The target is a SnoaL-like domain-containing protein from Bacteroidota.

Target sequence: MSPKELLIQFYESDIVNNLDLVEQFYHKDCELHWNSSKDFKILKYKDILDFFKNINNSYVSLRYEVSHLLEEGSYVTSRHTVYARTIENDDEETPLAHYISIWEVKDNKLYRGYQMSQLTNDKAIQSNSFSEIKV

Starting nanobody (VHH), numbered sequentially along the chain: QVQLQESGGGLVQPGGSLRLSCAASGFISDLGVMSWVRQAPGEGREWVSSIFEEFDTTYYADSVKGRFTIARDNVKNTLYLLMDSLKSDDTAVYYCARGPPRYLDSDSWGQGTQVTVSS

Backbone model:
């Protein structure tokens, strides 16, 4: 399975409601280096599990709207926006953040991630190019 | 290990406002959820509000929606609950806690701060 195909399967999965899927998609020795609007953090496998536990308890669903998905060798780069429905308001989809993520794939699993994200505020969601299809 | 300390409670008239604070000693991940819960005399604990800091996602019980605002100051490592339009039904001890609403467990609680709303 190519890195691109793996990431598509991950984005289309129901990982929010099935935490066993963390083991399917993430390498046990993974690291995610994440520069967010809040800080810089490195998440290891246990931190990824804990993160998705908090996602599961906060949101009913996540949807990845991808503008670009680029593959080179064992690397895949994704430019996307994540939308969510909260447990409180399942009828409305809310944008969470815009992302650029680079993943190195090893043994058909996400192994080294390097990502940057920008929280969606009124300006960031009203004036952006993440909803454009294919470049 | 994280220790939590609430403050800012007091006696107010109906329609009044209060600002509660929860100081944390130790690391609180912005990838975690922080919550406010309350307990009125003779009743079980009731979830009030939660925040998932990484995404600025805030959650409120129906009983407080539109009147209360949860916020976090990462520099001060402090969680806030801004309470407006207080009613007698809001009288309770208010606690901050680590964790999402469905897993409100005794291991992650502060000592509480009393809020009394009376005319």
């Amino acid at each position: 399975m190519s890195p691109k195909e793996l990431l598509i399967q991950f984005y289309e999965s129901d990982i929010v409601n099935n935490l066993d899927l963390v083991e399917q998609f993430y390498h046990k020795d993974c690291e995610l280096h994440w520069n967010s609007s809040k800080d810089f953090k490195i998440l290891k496998y246990k931190d990824i599990l804990d993160f998705f536990k908090n996602i599961n308890n906060s949101y009913v669903s996540l949807r990845y709207e991808v503008s670009h998905l680029l593959e080179e060798g064992s690397y895949v780069t994704s430019r996307h926006t994540v939308y969510a429905r909260t447990i409180e308001n399942d009828d409305e989809e809310t944008p969470l953040a815009h992302y650029i993520s680079i993943w190195e794939v090893k043994d058909n699993k996400l192994y080294r991630g390097y990502q940057m994200s920008q929280l969606t505020n009124d300006k960031a969601i009203q004036s952006n190019s993440f909803s454009e299809i294919k470049v | 290990q994280v220790q939590l300390q609430e403050s800012g409670g007091g006696l107010v008239q109906p329609g009044g406002s209060l600002r509660l604070s929860c100081a944390a000693s130790g690391f609180i991940s912005d990838l975690g959820v922080m919550s406010w819960v309350r307990q009125a005399p003779g009743e079980g604990r009731e979830w009030v509000s939660s925040i998932f800091e990484e995404f600025d996602t805030t959650y409120y019980a129906d009983s407080v929606k539109g009147r209360f605002t949860i916020a976090r100051d990462n520099v001060k490592n402090t969680l806030y609950l801004l309470m407006d339009s207080l009613k007698s039904d809001d009288t309770a001890v208010y606690y901050c806690a680590r964790g999402p609403p469905r897993y409100l467990d005794s291991d992650s609680w502060g000592q509480g701060t009393q809020v009394t709303v009376s005319s």

All structures and binding outcomes here are computed predictions, not experimental measurements.

The first mutant is L31T/D56I. Binder Leu31, in CDR1, packs against target Trp34, Lys41, Leu43 and Phe51, while binder Asp56, in CDR2, forms a salt bridge with target Lys38. The mutant scores far below the starting design, which remains the baseline. No reliable bound arrangement emerges. A poorer hydrophobic fit and the loss of a charge pair are both plausible causes, and this mutant cannot separate them.

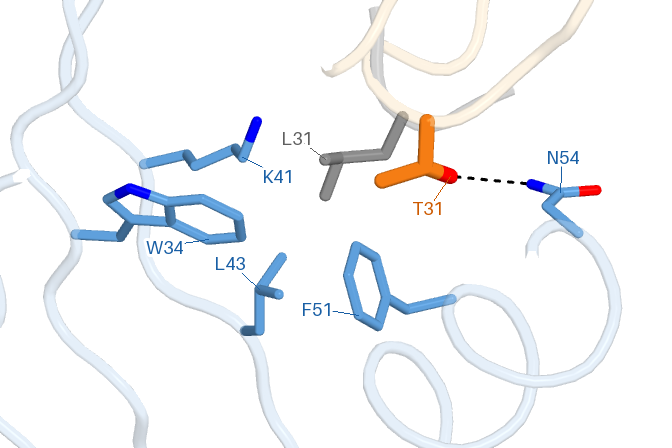
L31T beside target Trp34, Lys41, Leu43, Phe51 and Asn54, with the old side chain in gray, the new one in orange and target residues in blue. These views use one predicted model apiece and draw its polar contacts as dashes; the text goes by what most predictions agree on, which may be fewer bonds.

V33P replaces a CDR1 valine that rests against target Asn54. It is strongly disfavored by the calculation and is dropped. The nanobody cannot be placed with confidence. Proline restricts the backbone and removes an amide hydrogen, which may distort the loop in this sequence context.

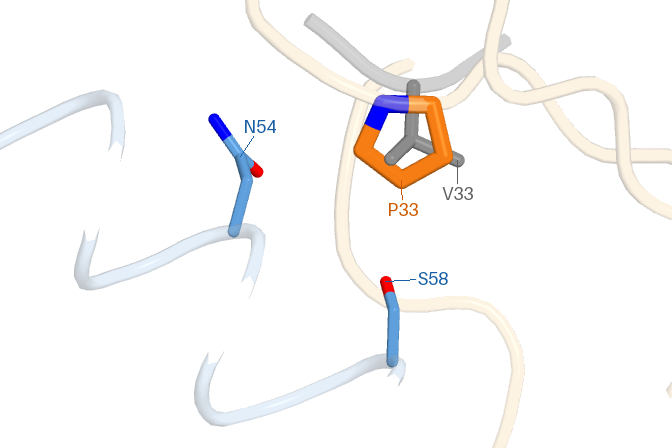
V33P with target Asn54 and Ser58.

T57Q alters a CDR2 threonine that both hydrogen bonds to target Tyr59 and lies against it. The modelled interaction gets weaker, so threonine stays. Binder Gln57 contacts target Leu96 instead, and some contacts with target Asn54 and Lys38 give way to new ones along target Thr86 to Glu88. The longer side chain probably overshoots the tyrosine and shifts the surrounding interface.

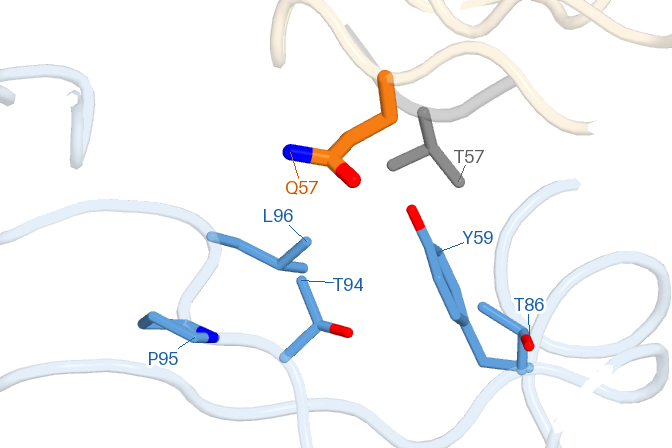
T57Q with target Tyr59, Thr86, Thr94, Pro95 and Leu96.

F52P changes a CDR2 phenylalanine that sits among target Phe51, Asn54, Ile55, Ser58 and Tyr59, along a helix and just past its end. The mutant is far inferior by the score and is set aside. It yields no dependable complex, possibly because proline cannot cover the same surface as the aromatic ring and also constrains the CDR2 backbone.

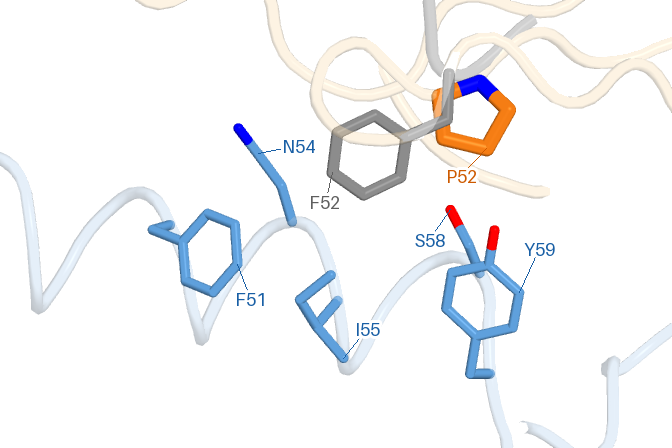
F52P with target Phe51, Asn54, Ile55, Ser58 and Tyr59.

G32D/V33P changes adjacent CDR1 residues: Gly32, which only grazes target Asn54, and Val33, which packs against it. The pair is favored by the calculation and becomes the baseline. Binder Asp32 and Pro33 meet target Asn54 much as their predecessors do. Binder Arg102 gains contact with target Ile87, while binder Asp30 loses its salt bridge to target Lys41 and binder Phe52 leaves target Phe51.

These contacts do not readily explain the gain. Since V33P alone scores poorly, Asp32 evidently makes the proline acceptable, perhaps by changing the preferred shape of the loop. G32D is not tested alone.

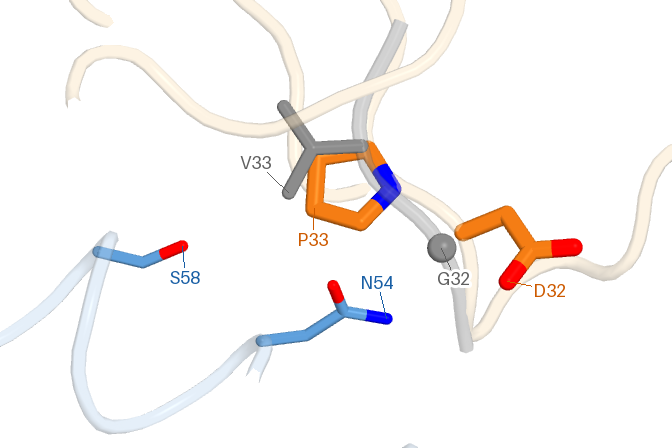
G32D/V33P with target Asn54 and Ser58.

T57I/Y59L replaces two hydroxyl-bearing CDR2 residues. Binder Thr57 hydrogen bonds to target Tyr59, and the binder's own Tyr59 bonds to the backbone of target Ser58 while covering target Ser58, Thr86 and Glu88. The modelled interaction gets much weaker, and neither mutation is kept. Binder Ile57 touches target Thr94 and Leu96, and binder Leu59 retains only target Thr86. Nonpolar packing apparently cannot replace the lost hydrogen bonds, although the share of each mutation is unknown.

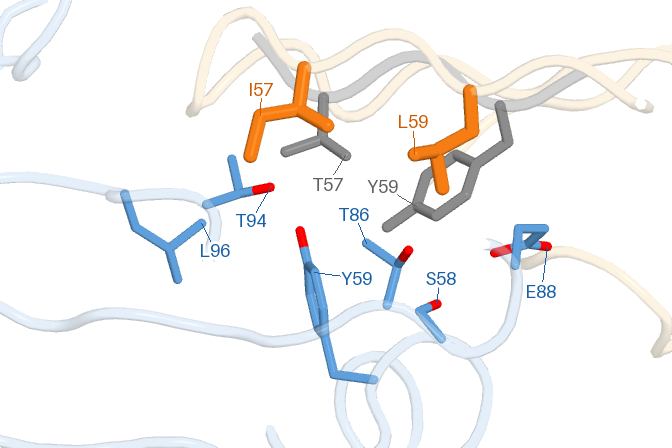
T57I/Y59L with target Ser58, Tyr59, Thr86, Glu88, Thr94 and Leu96.

T58K places a positive charge in CDR2, where threonine makes only marginal contact with target Glu88. The mutant scores about level with the baseline and is not adopted. Binder Lys58 finds no lasting partner, even in that glutamate, although binder Pro100 picks up target Ser58. Position 58 of the binder seems to contribute little.

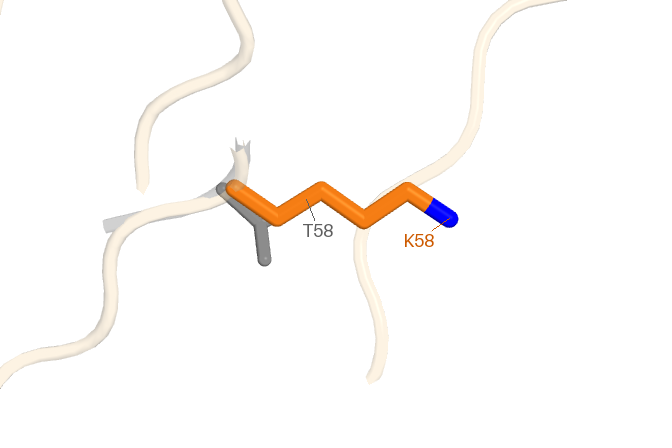
T58K, with no target residue near enough to be drawn.

F55D/T57E introduces two carboxylates into CDR2. Binder Phe55 lies against target Trp34, Phe51, Tyr59 and Leu96, and binder Thr57 hydrogen bonds to the same tyrosine. The calculation strongly disfavors the pair, leaving the baseline unchanged. No trustworthy binding geometry is found. Burying a charge among hydrophobic side chains is a likely cost, but the glutamate may also contribute.

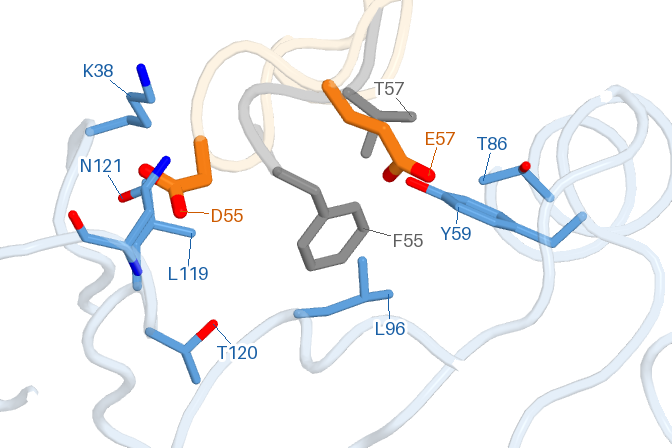
F55D/T57E overlaid on the baseline pose, with target Lys38, Tyr59, Thr86, Leu96, Leu119, Thr120 and Asn121.

D30S replaces a CDR1 aspartate that lies close to target Asp39. The mutant scores above the baseline and takes its place. Binder Ser30 hydrogen bonds to target Asp39 and Lys41 and rests against target Lys38. Elsewhere, binder Tyr59 gains target Ile87, while binder Glu53 loses a backbone hydrogen bond to target Lys38 and binder Asp56 leaves target Leu119. With its salt bridge already gone, Asp30 probably brings mainly repulsion, which a small neutral hydroxyl group relieves.

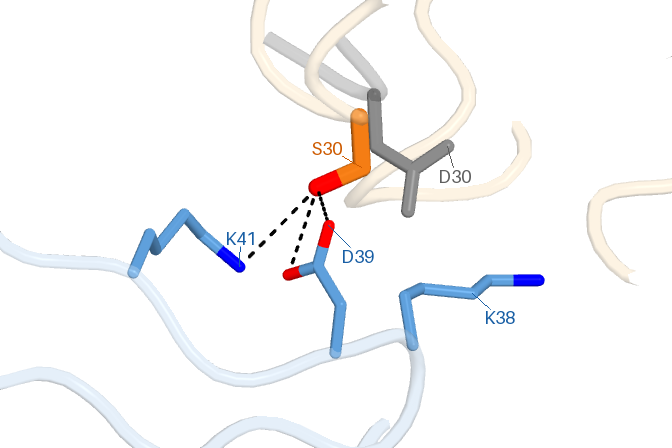
D30S with target Lys38, Asp39 and Lys41.

F27I/L31H changes two CDR1 residues. Binder Phe27 has no persistent target contact, whereas Leu31 occupies the patch formed by target Trp34, Lys41, Leu43 and Phe51. The mutant is far inferior by the score and is discarded. Binder Ile27 stays off the target, and His31 keeps the patch except for Lys41. Farther away, binder Tyr59 loses its hydrogen bond to target Ser58, and both it and binder Pro101 leave target Ile87. Histidine may be too polar for the patch, though F27I could also disturb the fold of the loop.

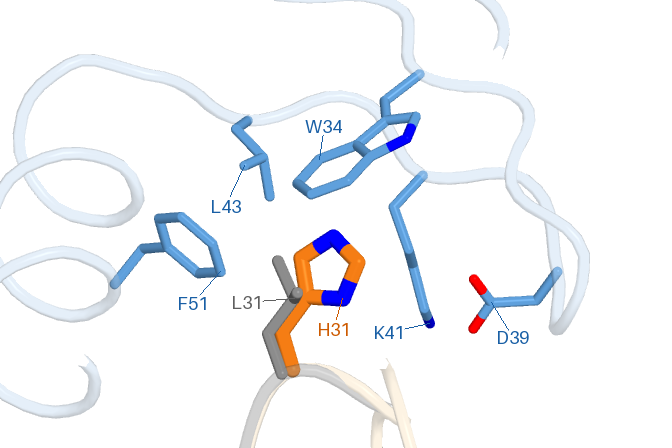
L31H with target Trp34, Asp39, Lys41, Leu43 and Phe51.

E54I alters a CDR2 glutamate that touches target Trp34, hydrogen bonds to target Ser36 and forms a salt bridge with target Lys41, near the like charge of target Asp39. The modelled interaction gets weaker, and glutamate is retained. Binder Ile54 only packs against target Trp34 and Lys38. The polar bonds of the carboxylate appear to outweigh any repulsion from Asp39.

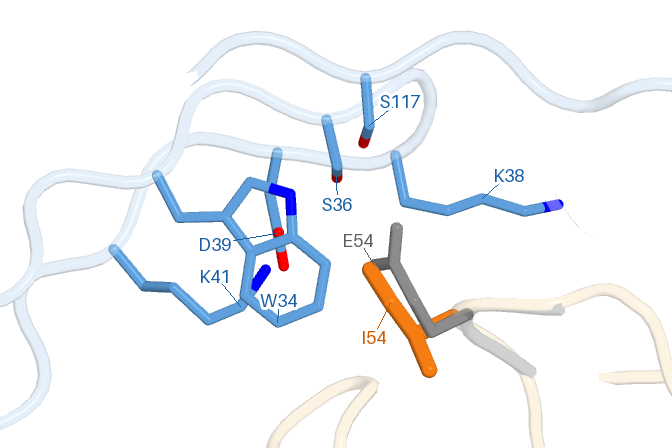
E54I with target Trp34, Ser36, Lys38, Asp39, Lys41 and Ser117.

E53D/P100G shortens a CDR2 glutamate that forms a salt bridge with target Lys38 and replaces a CDR3 proline that lies against target Asn57. The mutant is superior by the score and becomes the baseline. Binder Asp53 keeps the salt bridge and adds a hydrogen bond from its backbone to the same lysine. Binder Gly100 hardly reaches target Asn57, but neighboring Pro101 now packs there. New hydrogen bonds also link binder Asp32 to target Asn54 and binder Tyr59 to the backbone of target Ile87. The shorter acid, a more flexible CDR3 or both may let the loops settle more closely.

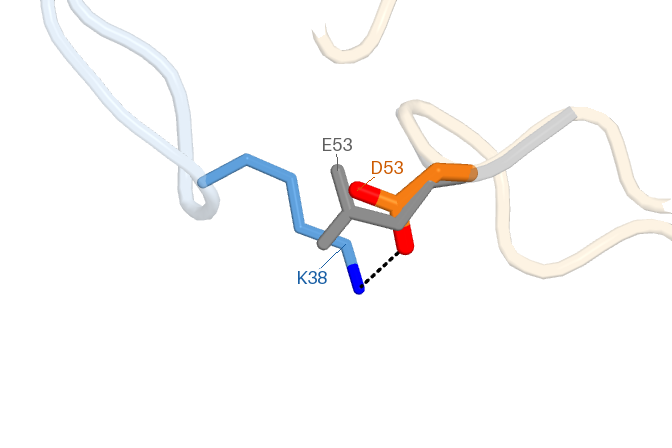
E53D with target Lys38.

L31V shortens the CDR1 leucine that contacts target Trp34, Lys41, Leu43 and Phe51. The modelled interaction is essentially unchanged, and the baseline keeps leucine. Binder Val31 loses target Leu43 but holds the rest of the patch, along with a backbone hydrogen bond to target Asn54. Hydrophobic character seems to matter more here than exact length.

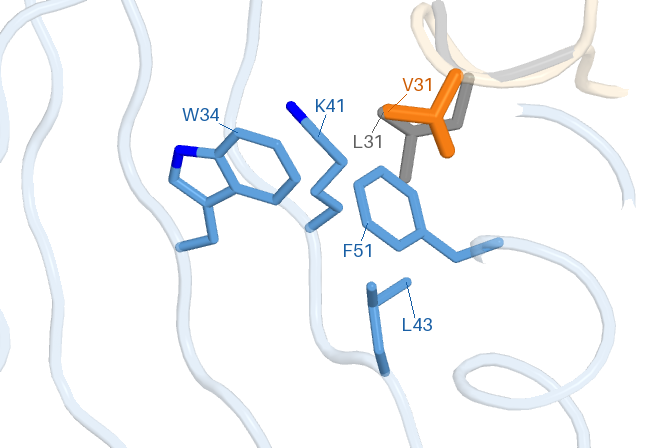
L31V with target Trp34, Lys41, Leu43 and Phe51.

E54V/G100H replaces the CDR2 glutamate bonded to target Ser36 and Lys41, together with the CDR3 glycine that skims target Asn57. The mutant scores far below the baseline and is not carried forward. Binder Val54 touches only target Trp34, while binder His100 packs against target Asn57 and bonds to its backbone. Binder Ser30 shifts its hydrogen bonding from target Lys41 to Asp39, binder Phe52 regains target Phe51, and binder Asp32 and Asp53 lose hydrogen bonds. Removing the carboxylate probably hurts, as it does in E54I, and the bulk of histidine may add to the cost.

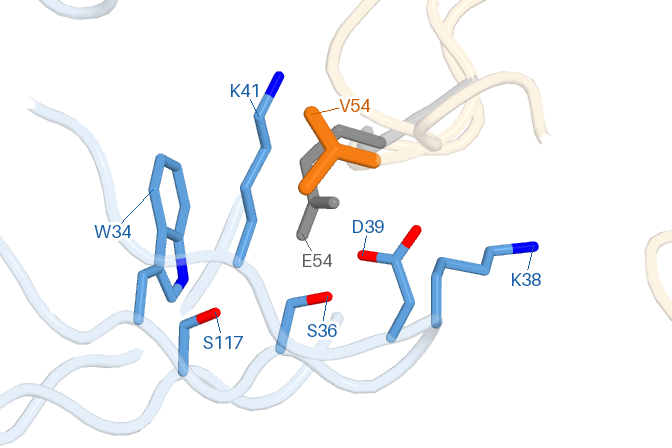
E54V with target Trp34, Ser36, Lys38, Asp39, Lys41 and Ser117.

D56H exchanges a CDR2 aspartate that forms a salt bridge with target Lys38. The calculation shows no clear preference, so aspartate stays. Binder His56 makes only slight contact with the lysine. This salt bridge appears dispensable, perhaps because binder Asp53 already pairs with the same charge.

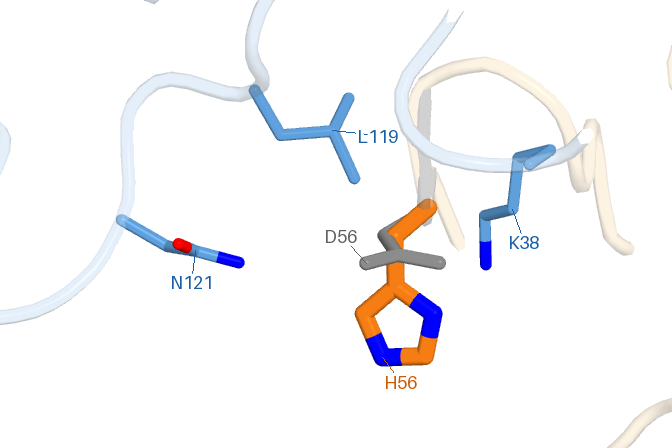
D56H with target Lys38, Leu119 and Asn121.

The best design of the series carries D30S/G32D/V33P/E53D/P100G. It scores far above the starting nanobody, and its interface is predicted with confidence.

Its sequence is: QVQLQESGGGLVQPGGSLRLSCAASGFISSLDPMSWVRQAPGEGREWVSSIFDEFDTTYYADSVKGRFTIARDNVKNTLYLLMDSLKSDDTAVYYCARGGPRYLDSDSWGQGTQVTVSS

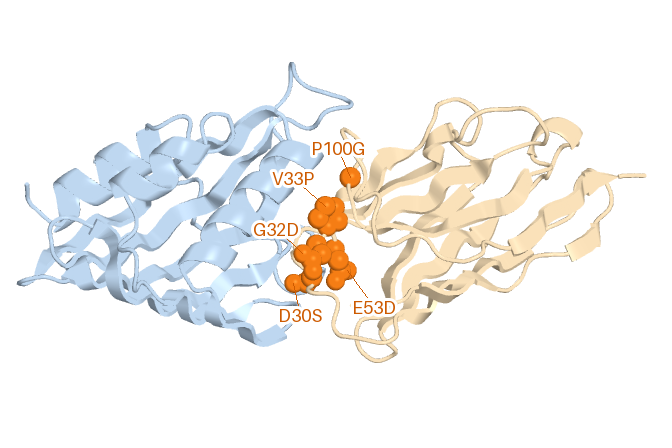
The complete final complex, with the target in pale blue, the binder in pale orange and side chains that differ from the start as orange spheres.

Against this target, the predictions favor a hydrophobic center with specific polar contacts around it. Binder position 31 suits leucine or valine against target Trp34 and Phe51. Binder Phe52 covers the helix around target Ile55, and binder Phe55 meets target Trp34, Tyr59 and Leu96, so both are best kept aromatic. Beside this center, the favored residues are a small neutral hydrogen bonder at binder position 30 near target Asp39, an acid at 53 for target Lys38, and glutamate at 54 for target Ser36 and Lys41. Binder Thr57 and Tyr59 supply hydrogen bonds to target Tyr59 and the backbone of target Ser58, respectively. Binder Pro101, Arg102 and Tyr103 surround target Asn57, although no mutant tests them.

The calculation favors binder Asp32 with Pro33, and Asp53 with Gly100, as pairs, and it tolerates histidine at 56 and lysine at 58. It disfavors proline at 52, proline at 33 next to Gly32, a nonpolar residue at 54 and glutamine at 57. On the less direct evidence of double mutants, the predictions also argue against polar residues at 31, a charge at 55 and removal of the hydroxyl groups at 57 and 59.